Client: The target is the Nudix hydrolase domain of the Mycobacterium tuberculosis 8-oxo-(d)GTP phosphatase: RIVYAAGAVLWRPGSADSEGPVEIAVIHRPRYDDWSLPKGKVDPGETAPVGAVREILEETGHRANLGRRLLTVTYPTDSPFRGVKKVHYWAARSTGGEFTPGSEVDELIWLPVPDAMNKLDYAQDRKVLCRFAK

The starting nanobody is: EVQLLESGGGEVQPGGSLRLSCAASGFTISEARMSWYRQAPGKQREWVSEIKKDGKTRYAESVKGRFTISRDNAKNTLYLQMSSLRAEDTAVYYCAKKLRSISDRNPYHWGQGTLVTVKP

Backbone model:
Amino acid sequence: RIVYAAGAVLWRPGSADSEGPVEIAVIHRPRYDDWSLPKGKVDPGETAPVGAVREILEETGHRANLGRRLLTVTYPTDSPFRGVKKVHYWAARSTGGEFTPGSEVDELIWLPVPDAMNKLDYAQDRKVLCRFAK
Amino acid sequence: EVQLLESGGGEVQPGGSLRLSCAASGFTISEARMSWYRQAPGKQREWVSEIKKDGKTRYAESVKGRFTISRDNAKNTLYLQMSSLRAEDTAVYYCAKKLRSISDRNPYHWGQGTLVTVKP
Repeated sequence: RIVYAAGAVLWRPGSADSEGPVEIAVIHRPRYDDWSLPKGKVDPGETAPVGAVREILEETGHRANLGRRLLTVTYPTDSPFRGVKKVHYWAARSTGGEFTPGSEVDELIWLPVPDAMNKLDYAQDRKVLCRFAK
Repeated sequence: EVQLLESGGGEVQPGGSLRLSCAASGFTISEARMSWYRQAPGKQREWVSEIKKDGKTRYAESVKGRFTISRDNAKNTLYLQMSSLRAEDTAVYYCAKKLRSISDRNPYHWGQGTLVTVKP
């Protein structure tokens, strides 16, 4: 039994004149008190790329253009059932939007890659970000 | 009512050290996620460090190895020990308490800030 999910390194140009380093969106989930990359399950009848864009919008309020595929992480899961979870990740450039805190995600912070690497709580997310940074 | 009162800022030579303090009232500091941010003139406020409820710490890459965040639960006070200070560390430093509110205007309660100036 496989649960498919899609997520992204959501990025934007650095502040002012595009001279600063790109910034990565890192989200906070209050249930786990953790910092992670945006991701979510792919809906029935939905492709993983479409799911990634939808989950970015739902979790961050941002619209995004997908860029290159980064990697797929696979791990065992018990939720909702015992099985395997496959998460496909893309680079995604924000094209606009506004973050609004919710019950599942209550904070989004934009950080340069080195700071985002230090902020992320999970090794899998750091590996995805490392692939983004090459 | 929540209050955060920063102190300990000042002028220092490059390579010097300062300890910033943030006296908290109106809540128990060990039950909140606490952070330090800073803002240099003309720049956006940037994250410096955090300490979670469970005591785990994180640091921005530019300060890692030079700054240490800590708290004293008996004094209800947050600290930032800064060493090997550089000119680029010049900024107003803010203590921040993470709010549990779903308010979209301000996810943190901020202190008033304390100025750190690293002289050439």

Consultant: All structures and binding outcomes here are computed predictions, with no experiment behind them.

Client: Numbering each chain sequentially, what happens to binding with lysine in place of Tyr59, histidine in place of Lys98 and aspartate in place of Ile102?

Consultant: It likely drops sharply. In the parent sequence, the backbone of Tyr59 in CDR2 hydrogen-bonds to target Asn118. In CDR3, Lys98 forms salt bridges with target Asp106 and Glu107, and Ile102 rests against target Gly102. The variant has no reliable modelled complex, and no single replacement can be blamed.

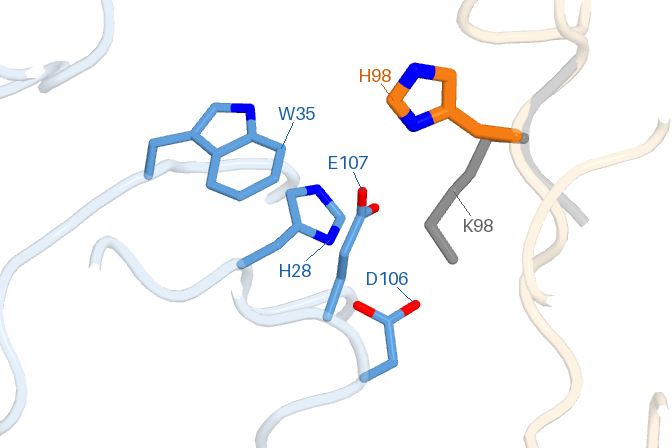
Histidine (orange) in place of Lys98 (gray), overlaid on the parent pose, with target His28, Trp35, Asp106 and Glu107 in blue. Each close-up shows one of several predicted models, with close polar atoms joined by dashes; the discussion ignores those that don't recur across predictions.

Client: Is the interaction likely to be reinforced by glycine in place of Lys98, alanine in place of Ile102 and lysine in place of Tyr108?

Consultant: No, likely badly undermined. These CDR3 replacements remove the same salt bridges and packing group, plus a tyrosine that lies against target Glu107 and hydrogen-bonds to it. No convincing binding mode emerges.

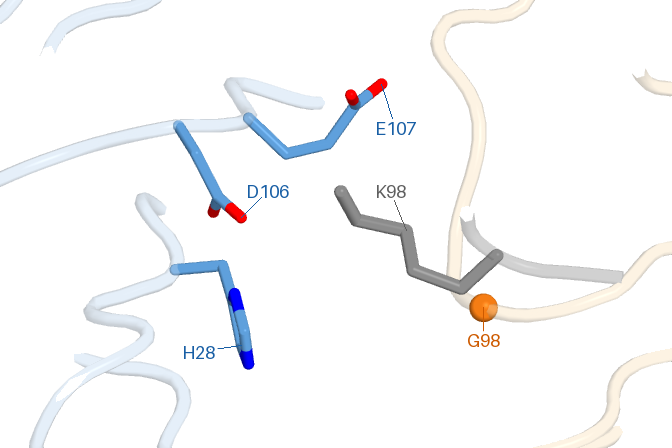
Glycine in place of Lys98, with target His28, Asp106 and Glu107.

Client: Verdict on tryptophan in place of Tyr59?

Consultant: Predicted to be detrimental. The binder's placement becomes uncertain. Tryptophan could in principle make the same backbone bond to target Asn118, so that contact doesn't explain the result.

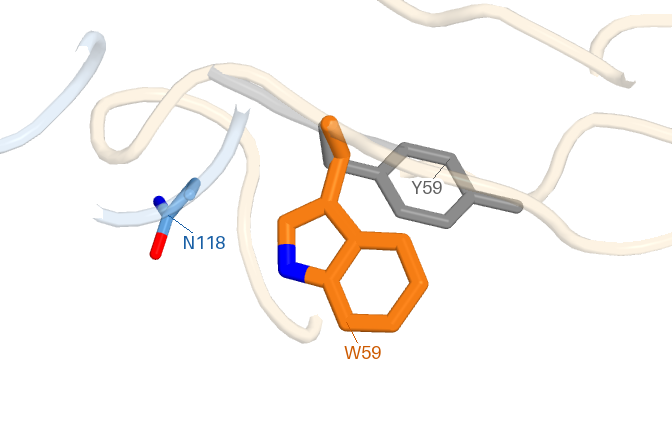
Tryptophan in place of Tyr59, with target Asn118.

Client: What happens to binding with phenylalanine in place of Tyr108?

Consultant: It likely falls steeply, with no dependable docking. The ring stays and only the hydroxyl goes, which suggests that the hydrogen bond to target Glu107 matters greatly.

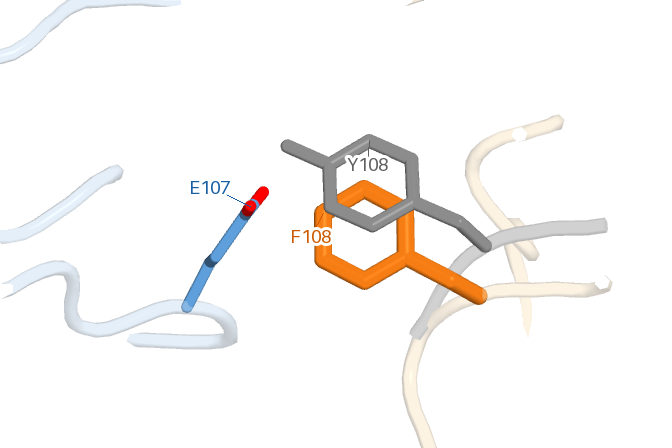
Phenylalanine in place of Tyr108, with target Glu107.

Client: Is the interaction likely to be reinforced by alanine in place of Ile102 alone?

Consultant: No, likely undermined, and the bound arrangement is unclear. Target Gly102 has no side chain, so the binder may need more than alanine's methyl group to reach that surface.

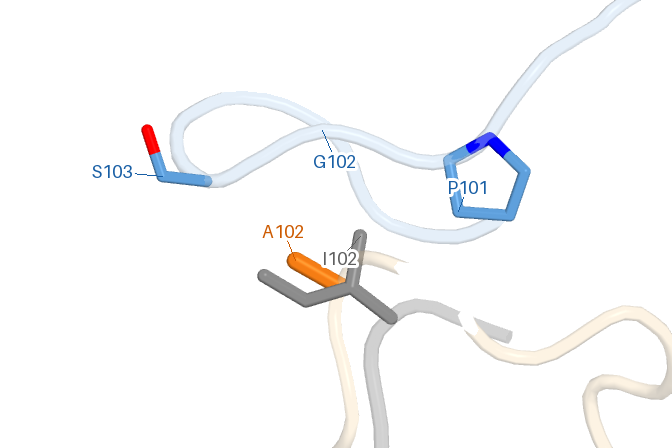
Alanine in place of Ile102, with target Pro101, Gly102 and Ser103.

Client: Verdict on tyrosine in place of Arg100?

Consultant: Predicted to be beneficial. This CDR3 arginine has no consistent partner, whereas tyrosine leans on target Pro30 and hydrogen-bonds to target Asp33. A ring with a polar tip plausibly suits a proline lying near a carboxylate. This design becomes the parent sequence.

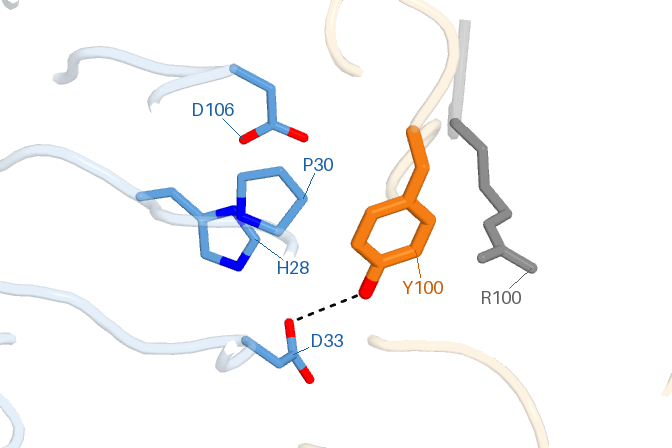
Tyrosine in place of Arg100, with target His28, Pro30, Asp33 and Asp106.

Client: What happens to binding with serine in place of Arg33, tyrosine in place of Ile102 and phenylalanine in place of Tyr108?

Consultant: It likely goes far down. In the parent sequence, Arg33 in CDR1 pairs with target Asp33 and lies against target Trp35, while Ile102 covers target Pro101 and Gly102. The variant cannot be placed reliably. Losing the Tyr108 hydroxyl could suffice for that, so the other replacements can't be judged.

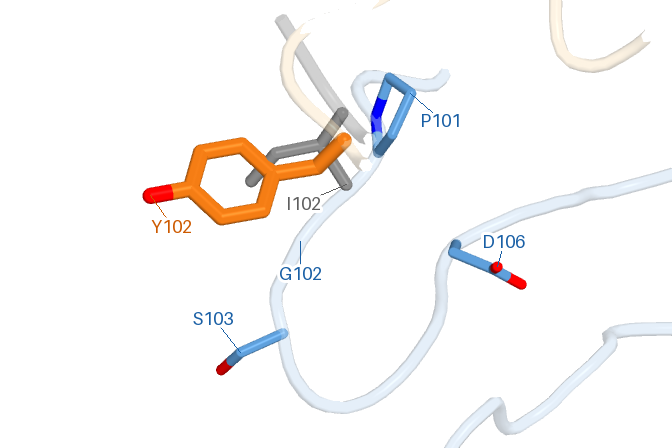
Tyrosine in place of Ile102, overlaid on the parent pose, with target Pro101, Gly102, Ser103 and Asp106.

Client: Is the interaction likely to be reinforced by tryptophan in place of Pro107?

Consultant: No, likely undermined. In CDR3, tryptophan keeps proline's contact with target Glu107 and also reaches target Phe99 and Pro101. However, framework Trp47 leaves target Leu111, and Tyr100 loses its bond to target Asp33. The bulk may shift the binder, trading local packing for contacts elsewhere.

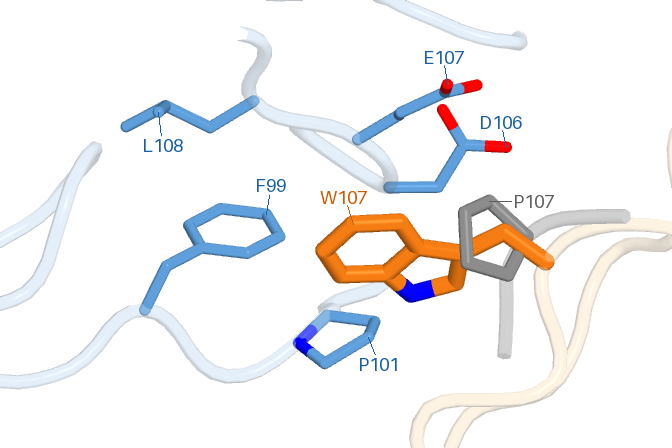
Tryptophan in place of Pro107, with target Phe99, Pro101 and Glu107.

Client: Verdict on aspartate in place of Glu50?

Consultant: Likely detrimental. At this CDR2 position both acids form a salt bridge with target Lys119, so the contacts leave the difference unexplained. The shorter side chain may give poorer geometry.

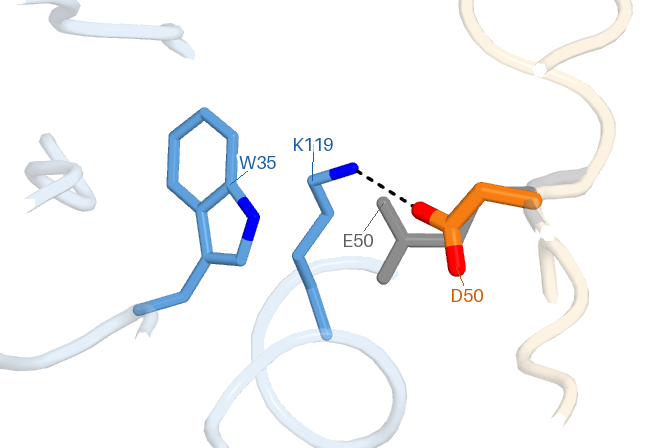
Aspartate in place of Glu50, with target Trp35 and Lys119.

Client: What happens to binding with asparagine in place of Lys53, lysine in place of Arg58 and isoleucine in place of Asp104?

Consultant: It likely goes up. In CDR2, Lys58 keeps the salt bridge to target Asp121, moves its hydrogen bond from the backbone of target Asn118 to that of Lys119, and packs against Lys119 too. Position 53 gives up a glancing contact with target Asp33, while position 104 in CDR3 gains one with target Pro101. Meanwhile Lys52 loses its bridge to target Asp121, and Ile102 leaves target Pro101. The credit can't be divided, and all three replacements enter the parent sequence.

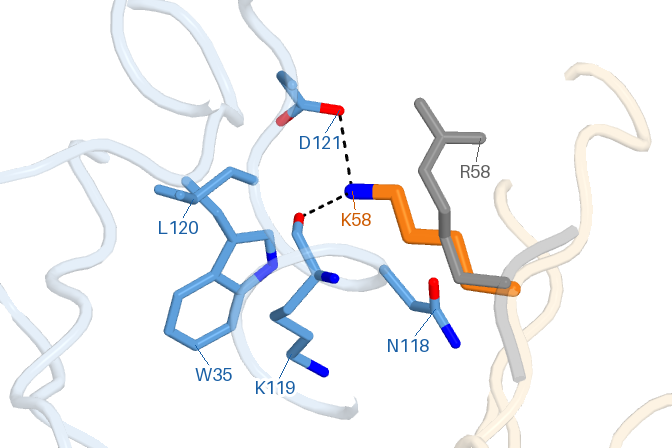
Lysine in place of Arg58, with target Asn118, Lys119 and Asp121.

Client: Is the interaction likely to be reinforced by glutamine in place of Lys58?

Consultant: No, likely severely undermined. Glutamine keeps the contacts with target Lys119 but, being neutral, loses the salt bridge to target Asp121. Lys98 and Tyr100 also leave target His28. Although Lys52 regains target Asp121 and Trp47 meets target Ile109, neither compensates, suggesting that positive charge matters at position 58 itself.

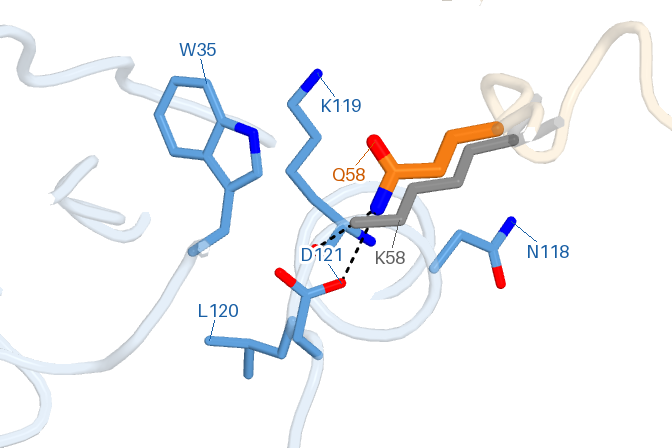
Glutamine in place of Lys58, with target Asn118, Lys119 and Asp121.

Client: Verdict on serine in place of Tyr59?

Consultant: Expected to be detrimental. The backbone bond to target Asn118 survives, but Lys52 loses its hydrogen bond to the backbone of target Asp33. Since both smaller and larger side chains fare worse, tyrosine may help hold CDR2 in shape.

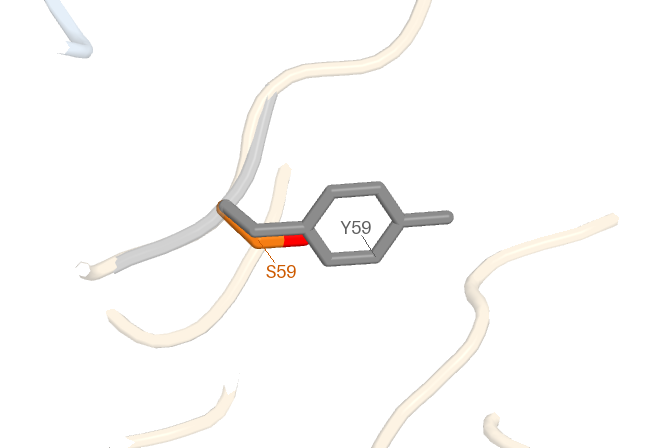
Serine in place of Tyr59, with no target residue near enough to show.

Client: What happens to binding with isoleucine in place of Lys52, asparagine in place of Lys98 and glycine in place of Ile102?

Consultant: It likely declines heavily, leaving no trustworthy model of the complex. The replacements remove a hydrogen-bond donor to the backbone of target Asp33, the charge facing target Asp106 and Glu107, and the side chain covering target Gly102. Their individual costs can't be separated.

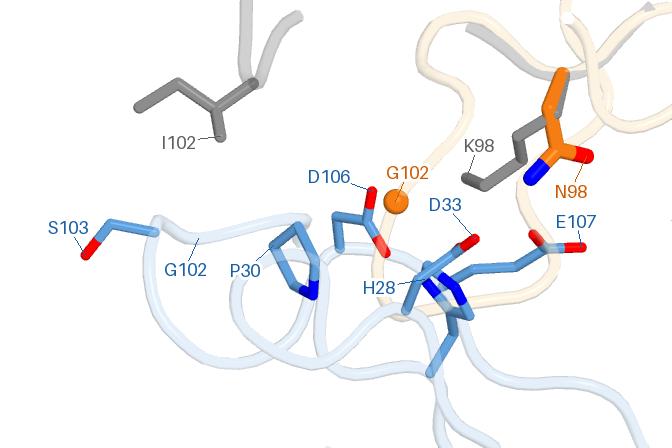
Asparagine in place of Lys98 and glycine in place of Ile102, overlaid on the parent pose, with target His28, Gly102, Asp106 and Glu107.

Client: Is the interaction likely to be reinforced by leucine in place of Glu50?

Consultant: No, likely greatly undermined, with no settled binding mode. Leucine cannot form the salt bridge to target Lys119. Aspartate's milder penalty suggests that charge matters most here, and reach second.

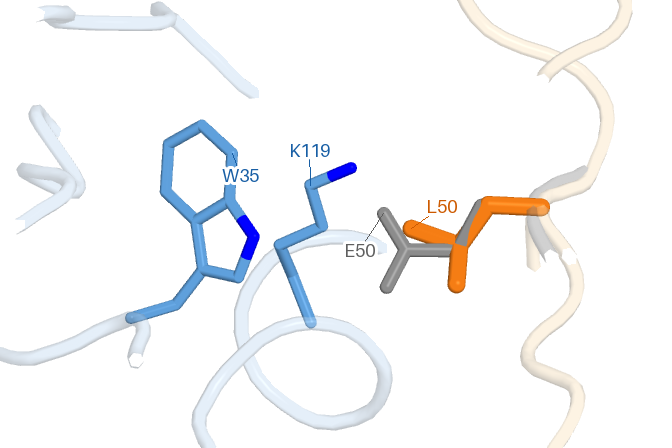
Leucine in place of Glu50, overlaid on the parent pose, with target Trp35 and Lys119.

Client: Verdict on arginine in place of Asn53?

Consultant: Predicted to be beneficial. Asparagine has no lasting contact, while arginine forms a salt bridge with target Asp33. The binder's Arg33 leaves that aspartate for target Trp35 and Glu107, though it also nears the like-charged target Lys119. The new arginine plausibly lets the binder engage both acids, and it is kept.

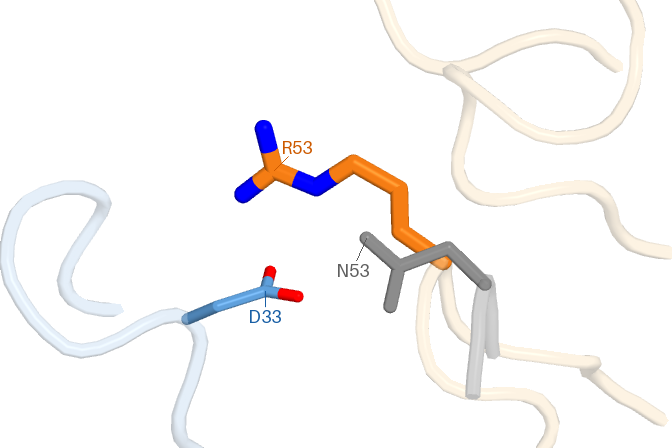
Arginine in place of Asn53, with target Asp33.

Client: Which design is best overall?

Consultant: This one: EVQLLESGGGEVQPGGSLRLSCAASGFTISEARMSWYRQAPGKQREWVSEIKRDGKTKYAESVKGRFTISRDNAKNTLYLQMSSLRAEDTAVYYCAKKLYSISIRNPYHWGQGTLVTVKP

It differs from the start at Arg53, Lys58, Tyr100 and Ile104. Its interface is confidently modelled and predicted to be far better.

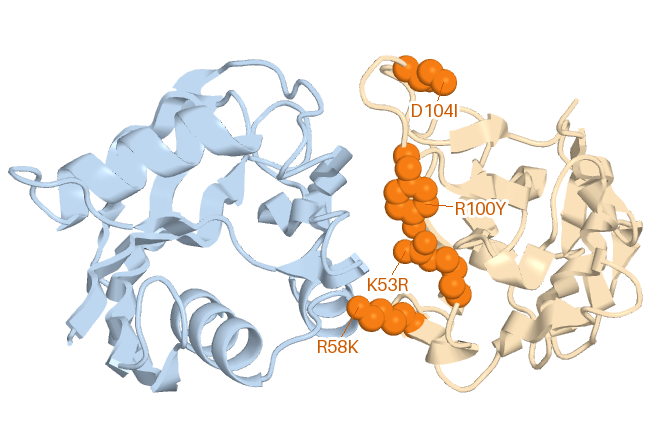
The final complex, with the target pale blue, the binder pale orange and side chains that differ from the start as orange spheres.

Client: What does this target want from a binder?

Consultant: The predictions favor positive side chains facing its acids: Arg53 for target Asp33, Lys58 for target Asp121, and probably Lys98 and Arg33 around target Asp106 and Glu107, although neither is replaced alone. Target Lys119 is best served by glutamate at binder position 50.

They also favor tyrosines at binder positions 100 and 108 for hydrogen bonds to carboxylates, tyrosine at 59, and isoleucine at 102 for packing. Framework Trp47 and Glu61 add modelled contacts around the target's Pro114 to Lys119 stretch.

They argue against neutralizing binder positions 50 or 58, removing the hydroxyl at 108, shrinking 102, or putting tryptophan at 59 or 107.